A lone tyrosine, set in a loop, stands out among the mostly aliphatic and charged residues of this site on large ribosomal subunit protein bL21.

Target sequence: MAAYAIIENGGKQYKVSAGDVIYVEKLDAAEGDKVVFDKVVFADGKVGAPYVEGVTVSGTVEKQGKEKKVVTFKYKPKKHSHAKQGHRQPYSKVVIDSIA

The binder is a nanobody (VHH) that starts as: EVQLVESGGGLVQAGDSLRLSCTASGRTSSIYYVAWFRQAPGKEREFVSVIRLRSGRTDYADSVRGRFSISADSAKNTVYLQMNSLKPEDTAVYYCAVSTAGYMVSFTRLSSYDHWGQGTQVTVSS

A model of the two together, with the target as the first chain:
Amino acid sequence: MAAYAIIENGGKQYKVSAGDVIYVEKLDAAEGDKVVFDKVVFADGKVGAPYVEGVTVSGTVEKQGKEKKVVTFKYKPKKHSHAKQGHRQPYSKVVIDSIA
Amino acid sequence: EVQLVESGGGLVQAGDSLRLSCTASGRTSSIYYVAWFRQAPGKEREFVSVIRLRSGRTDYADSVRGRFSISADSAKNTVYLQMNSLKPEDTAVYYCAVSTAGYMVSFTRLSSYDHWGQGTQVTVSS
């Protein structure tokens, strides 16, 4: 069982471990559904070509939301900025259950 | 536990049609994807077709698109694979596979499926 994986979904990559929560573009799923992310680009020290064989990431859809508010701010300092950018968009809140 | 039984395999001639059935039993209420895979002697098991039971959406491997058709009869817990215009290269053991995932990002990979049948042999002679 890998300690973490990097998965691809909706053109974005996510580094995940069991127990993590990720927010992805809304999946065609219901709250409580098991979801399988089998586009695994890295796991267990292996780089996928394009995907690592025999490894999948399972999660549970905890919430189907419409608006994921992201605070946009402007100021000059660049030293420790972490800016959240985006618009209110449909999303799925997914709890990662396992990497297998 | 889910159990899958494939049936409908046999020996046919090139150009013939054949319909495979996959019947599920046990805890079937959480099955959302049903797929067919096949394995020719000495080859890797490869994706053939999938149906998403919630929506009825289907997909096919390029090698069978236009010749094979997947469908479901939910009242019978059965999924069918209609195979038309069969070719010798379709010769393989055909496996039914299911997933309890409500959503799969990719459905062609073996590791995405939770339960597998024992397979049914299809042999297409020239």
């Amino acid at each position: 069982m890998a300690a973490y994986a990097i998965i691809e979904n909706g053109g974005k990559q996510y580094k995940v471990s069991a127990g993590d929560v990720i927010y992805v573009e809304k999946l065609d799923a219901a709250e409580g559904d098991k979801v399988v992310f089998d586009k695994v680009v890295f796991a267990d020290g292996k780089v996928g070509a394009p995907y690592v064989e025999g490894v999948t990431v399972s999660g549970t859809v905890e919430k189907q939301g419409k608006e994921k508010k992201v605070v946009t701010f402007k100021y000059k300092p660049k030293k420790h900025s972490h800016a959240k950018q985006g618009h209110r968009q449909p999303y799925s809140k997914v709890v990662i259950d396992s990497i297998a | 536990e889910v159990q899958l039984v494939e049936s409908g395999g046999g020996l046919v001639q090139a150009g013939d049609s054949l319909r495979l059935s996959c019947t599920a039993s046990g805890r079937t209420s959480s099955i959302y994807y049903v797929a067919w895979f096949r394995q020719a002697p000495g080859k890797e098991r490869e994706f053939v077709s999938v149906i998403r039971l919630r929506s009825g959406r289907t997909d096919y491997a390029d090698s069978v698109r236009g010749r094979f058709s997947i469908s479901a009869d939910s009242a019978k817990n059965t999924v069918y694979l209609q195979m038309n215009s069969l070719k010798p290269e379709d010769t393989a053991v055909y496996y039914c596979a299911v997933s309890t995932a409500g959503y799969m990002v990719s459905f062609t990979r073996l590791s995405s499926y939770d339960h597998w049948g024992q397979g049914t042999q299809v042999t297409v002679s020239s």

Numbering is sequential along each chain, with no antibody scheme. All structures are modeled, so every binding effect is a prediction, not a measurement. Each variant is built on the current lead, the best design so far, and compared with it.

## Variant 1

T100N/Y103L/M104I/S106D alters CDR3 of the starting design, which has no reliable docked position. As long as these mutations are included, the binder is predicted to far outbind the start, and all four carry forward. Leu103 packs against target Leu27 and Val35 and pairs its backbone with Lys34 and Val36. Asn100 hydrogen-bonds to target Lys34, Ile104 touches Val36, and Asp106 meets Lys39 and makes a backbone hydrogen bond to Asp38. Strand pairing probably anchors the loop, though no single mutation can be credited.

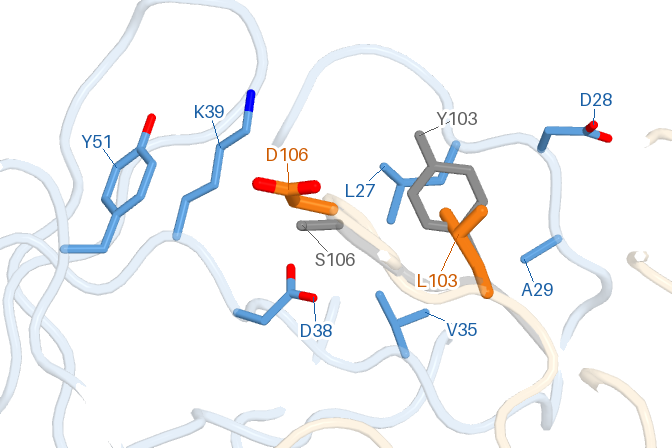
Y103L and S106D, with old side chains gray, new ones orange, and target residues, including Leu27, Val35, Asp38 and Lys39, blue. These views use one predicted model apiece and draw its polar contacts as dashes; the discussion ignores those that don't recur across predictions.

## Variant 2

N100T/L103Y/D106G/F107P replaces three of those contact residues, plus Phe107, which grazes target Asp38. Introduce it and the model shows a steep decline in binding. Tyr103 keeps the backbone pairing, but Gly106 hardly reaches the target, and binder Thr100 and Asp114 both lose target Lys34. These polar losses may contribute.

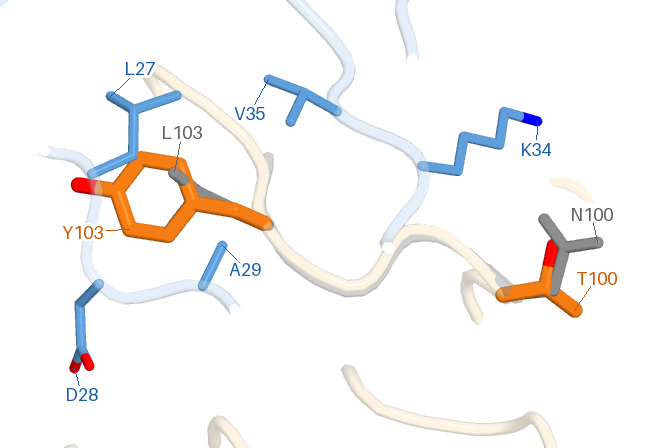
L103Y and N100T beside target Leu27, Asp28, Ala29, Lys34 and Val35.

## Variant 3

G102D/V105K/S111T/S112T changes residues that pair with the backbone of target Lys34 and Val36, and serines touching Gly54 and Asp38. The set is a large predicted loss for binding. No dependable complex emerges, possibly because Lys105 brings positive charge toward target Phe37 and Lys39.

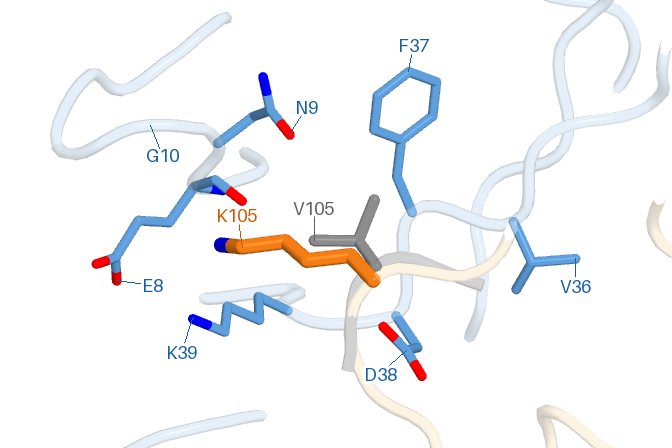
V105K overlaid on the lead's pose, near target Val36, Phe37 and Lys39.

## Variant 4

S111G removes the side chain resting on target Gly54. With it, the binder is expected to fall far short of the current lead. Docking becomes uncertain, perhaps because glycine loosens the loop.

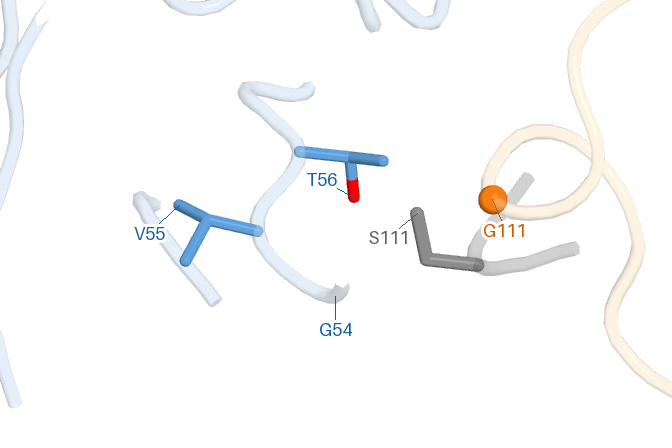
S111G beside target Gly54, Val55 and Thr56.

## Variant 5

S111Y puts an aromatic ring at the same Gly54 contact. The result is a sharp decline in predicted binding, with no settled pose. Since shrinking and enlarging both hurt, serine probably fits a tight space.

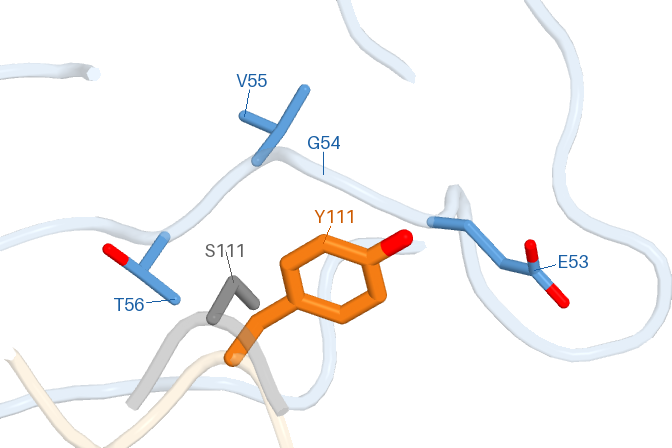
S111Y beside target Glu53, Gly54, Val55 and Thr56.

## Variant 6

S112P replaces a CDR3 serine that hydrogen-bonds to target Asp38. It is a predicted gain for binding and joins the current lead. Pro112 lies against target Val36 and Asp38, while binder Ile104 loosens from Val36 and binder Asp114 loses its salt bridge to Lys34. Nonpolar contact and a stiffer loop may outweigh those losses.

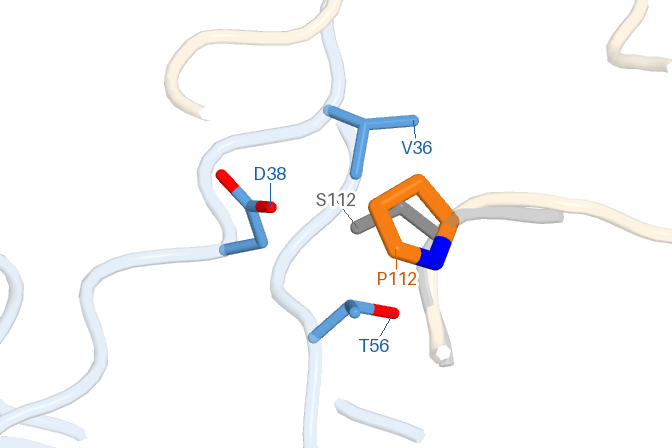
S112P beside target Val36, Asp38 and Thr56.

## Variant 7

In R54K/N100T/I104L/R109Q, the first three old residues respectively bind target Asp33, bind Lys34, and graze Val36 and Asp38. Arg109 engages target Asp38, Tyr51, Val52 and Glu53. With this set, the binder is predicted to trail the current lead badly. It has no reliable placement, and the cause cannot be isolated.

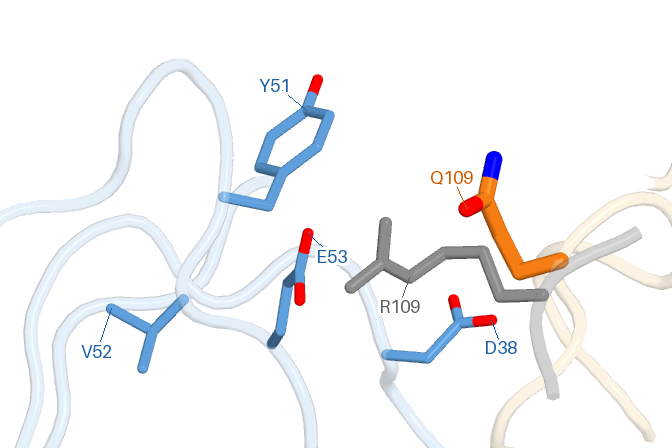
R109Q beside target Asp38, Tyr51, Val52 and Glu53.

## Variant 8

D106L replaces the aspartate contacting target Asp38 and Lys39. Introduce it and computed binding drops steeply. The pose is unresolved, and a nonpolar side chain probably suits the neighboring lysine less well than an acid does.

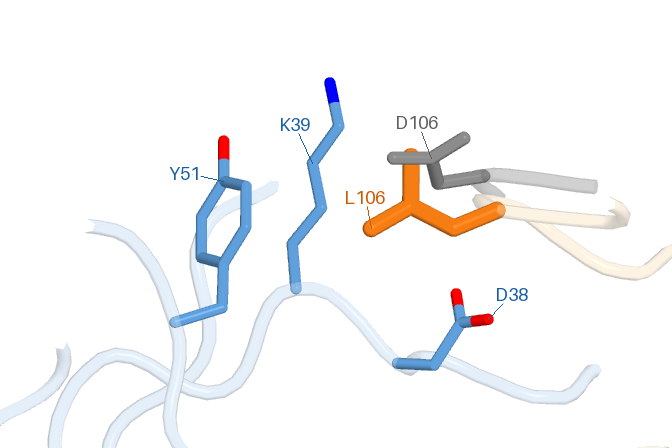
D106L beside target Asp38, Lys39 and Tyr51.

## Variant 9

L103E exchanges the leucine lying against target Leu27 and Val35. It is a predicted loss for binding. Glu103 keeps these contacts and the backbone pairing but sits close to target Asp28, so like charges probably repel.

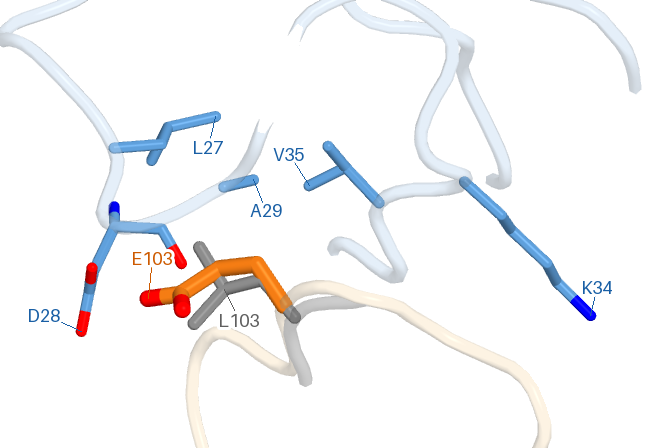
L103E beside target Leu27, Asp28 and Val35.

## Variant 10

L103V/V105I/D106Q/S111N changes residues touching target Leu27, Phe37, Lys39 and Gly54, among others. Carrying it, the binder is expected to greatly underperform the current lead. Strand pairing survives, but Val103 no longer reaches Leu27, and binder Gln106 and Arg109 lose their hydrogen bonds to target Asp38. Any of these losses may matter.

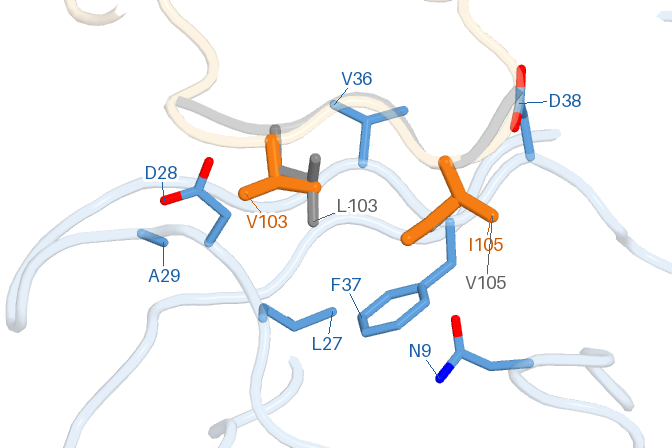
L103V and V105I near target Leu27, Ala29, Val36 and Phe37.

## Variant 11

R54Y replaces the CDR2 arginine that forms a salt bridge with target Asp33. What follows is a large decline in predicted binding. No convincing pose remains, which suggests that the charge pair, unavailable to tyrosine, helps hold the binder.

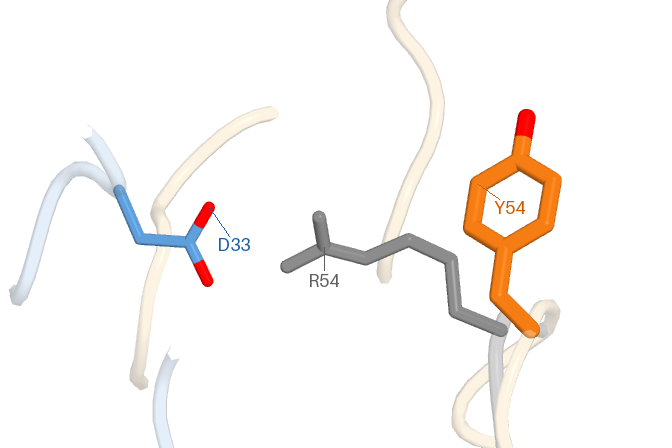
R54Y overlaid on the lead's pose, near target Asp33.

## Variant 12

R57P/A101Y/R109L/S111Y changes an arginine paired with target Asp28, an alanine against Lys34 and Val36, and the residues touching Tyr51 and Gly54. The set is a heavy predicted loss for binding, without a trustworthy pose. S111Y, already harmful alone, may be sufficient.

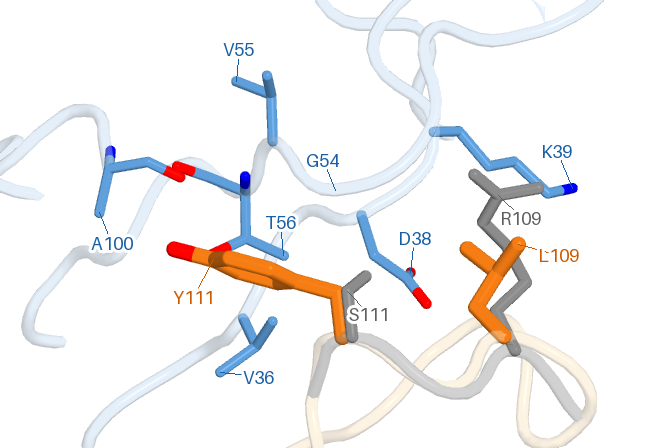
R109L and S111Y overlaid on the lead's pose, near target Asp38, Lys39, Gly54 and Thr56.

## Variant 13

R109M replaces an arginine that touches target Tyr51, forms a salt bridge with Glu53, and hydrogen-bonds to the Asp38 and Val52 backbone. As long as it is included, the binder is predicted to outbind the current lead, so it carries forward. Met109 gives up the polar bonds and packs against Asp38 and Tyr51. A flexible, sulfur-containing chain plausibly suits the aromatic ring.

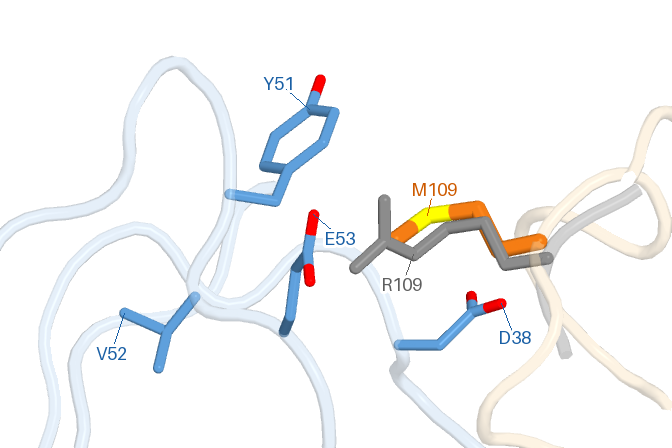
R109M beside target Asp38, Tyr51, Val52 and Glu53.

## Variant 14

P112W replaces the proline on target Val36 and Asp38. Introduce it and modeled binding falls sharply. The binder finds no clear position, probably because tryptophan is too bulky where serine and proline fit.

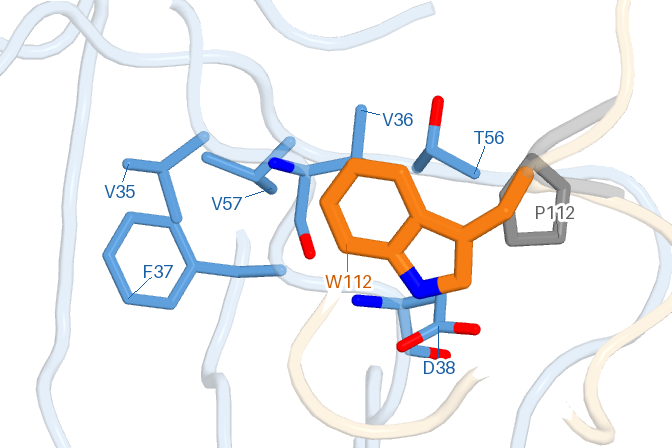
P112W overlaid on the lead's pose, near target Val36, Asp38 and Thr56.

## Variant 15

L103V/V105A/D106N/S111A alters contacts with target Leu27, Phe37, Lys39 and Gly54. It is a large predicted loss for binding. Docking is unreliable, perhaps partly because three smaller side chains offer less packing.

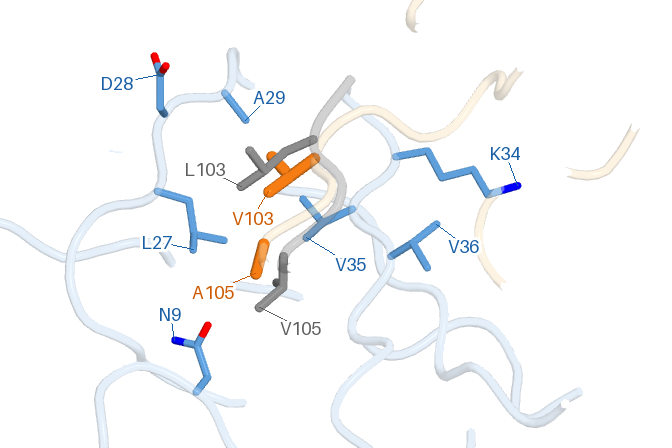
L103V and V105A overlaid on the lead's pose, near target Leu27, Val35 and Val36.

## Variant 16

N100L replaces the asparagine that hydrogen-bonds to target Lys34. With it, the binder is expected to lag far behind the current lead. No firm pose appears, plausibly because leucine's side chain cannot make that bond.

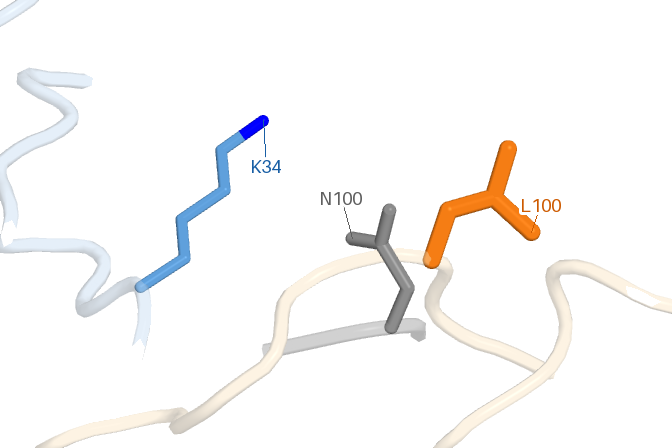
N100L beside target Lys34.

## Variant 17

D106N neutralizes the aspartate next to target Asp38 and Lys39. The outcome is a steep decline in predicted binding. Asn106 keeps both contacts, so these do not explain it. Together with D106L, the result suggests that negative charge near Lys39 matters.

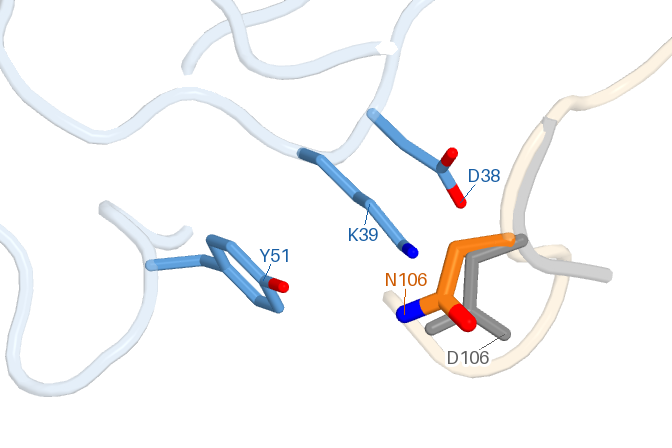
D106N beside target Asp38, Lys39 and Tyr51.

## Variant 18

M109L swaps the methionine against target Asp38 and Tyr51. It is a major predicted loss for binding and leaves the pose uncertain. Methionine and arginine are both accommodated, so reach and flexibility may count for more than hydrophobicity.

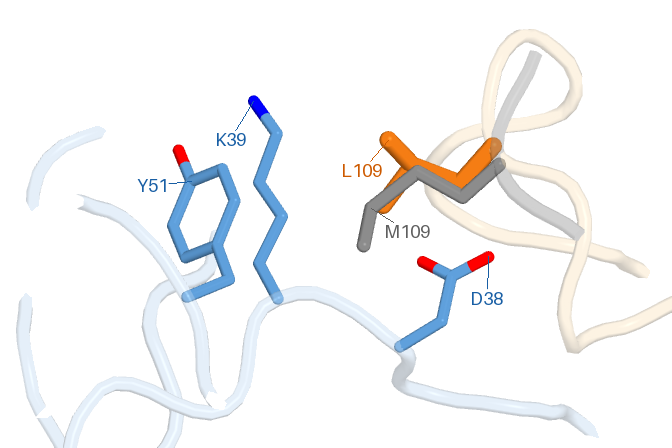
M109L beside target Asp38, Lys39 and Tyr51.

## Variant 19

R52T replaces a CDR2 arginine that binds both the side chain and backbone of target Asp28. With it, the binder is predicted to fall far below the current lead. No reliable complex forms, probably because threonine lacks the reach and charge.

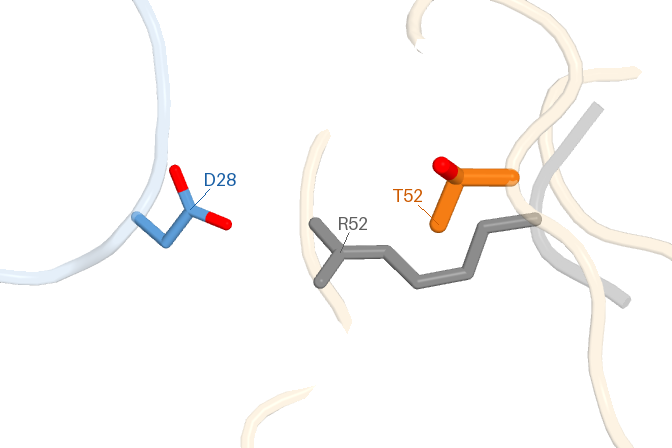
R52T beside target Asp28.

## What the target wants

The best design overall carries T100N/Y103L/M104I/S106D/R109M/S112P. It has a confidently modeled interface and is predicted to bind far better than the start.

Final sequence: EVQLVESGGGLVQAGDSLRLSCTASGRTSSIYYVAWFRQAPGKEREFVSVIRLRSGRTDYADSVRGRFSISADSAKNTVYLQMNSLKPEDTAVYYCAVSNAGLIVDFTMLSPYDHWGQGTQVTVSS

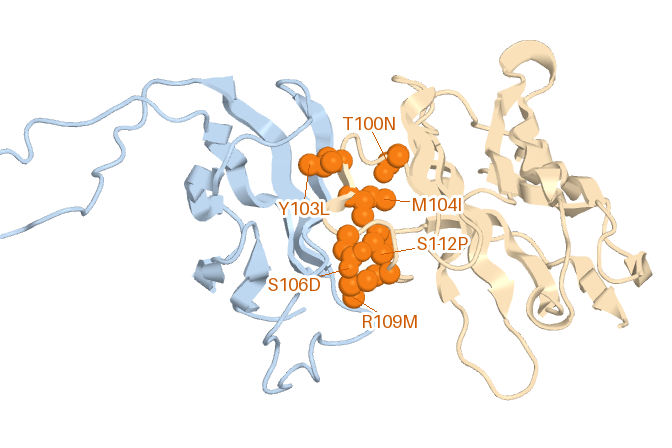
The final complex, with the target pale blue, the binder pale orange, and side chains that differ from the start as orange spheres.

The predictions favor a CDR3 whose Gly102, Leu103 and Val105 pair with the backbone of target Lys34 and Val36, with nonpolar side chains covering Leu27, Val35 and Phe37. Around this core, they favor a hydrogen-bonding asparagine at binder position 100, an aspartate at 106, a flexible methionine at 109 against target Tyr51, a serine at 111 and a compact proline at 112. In CDR2, they favor positive charge, with Arg52 and Arg57 facing target Asp28 and Arg54 facing Asp33, although Arg57 is never tested alone.

They disfavor an acid at binder position 103, loss of charge at 52, 54 or 106, leucine at 100 or 109, glycine at 111, and large aromatic side chains at 111 or 112.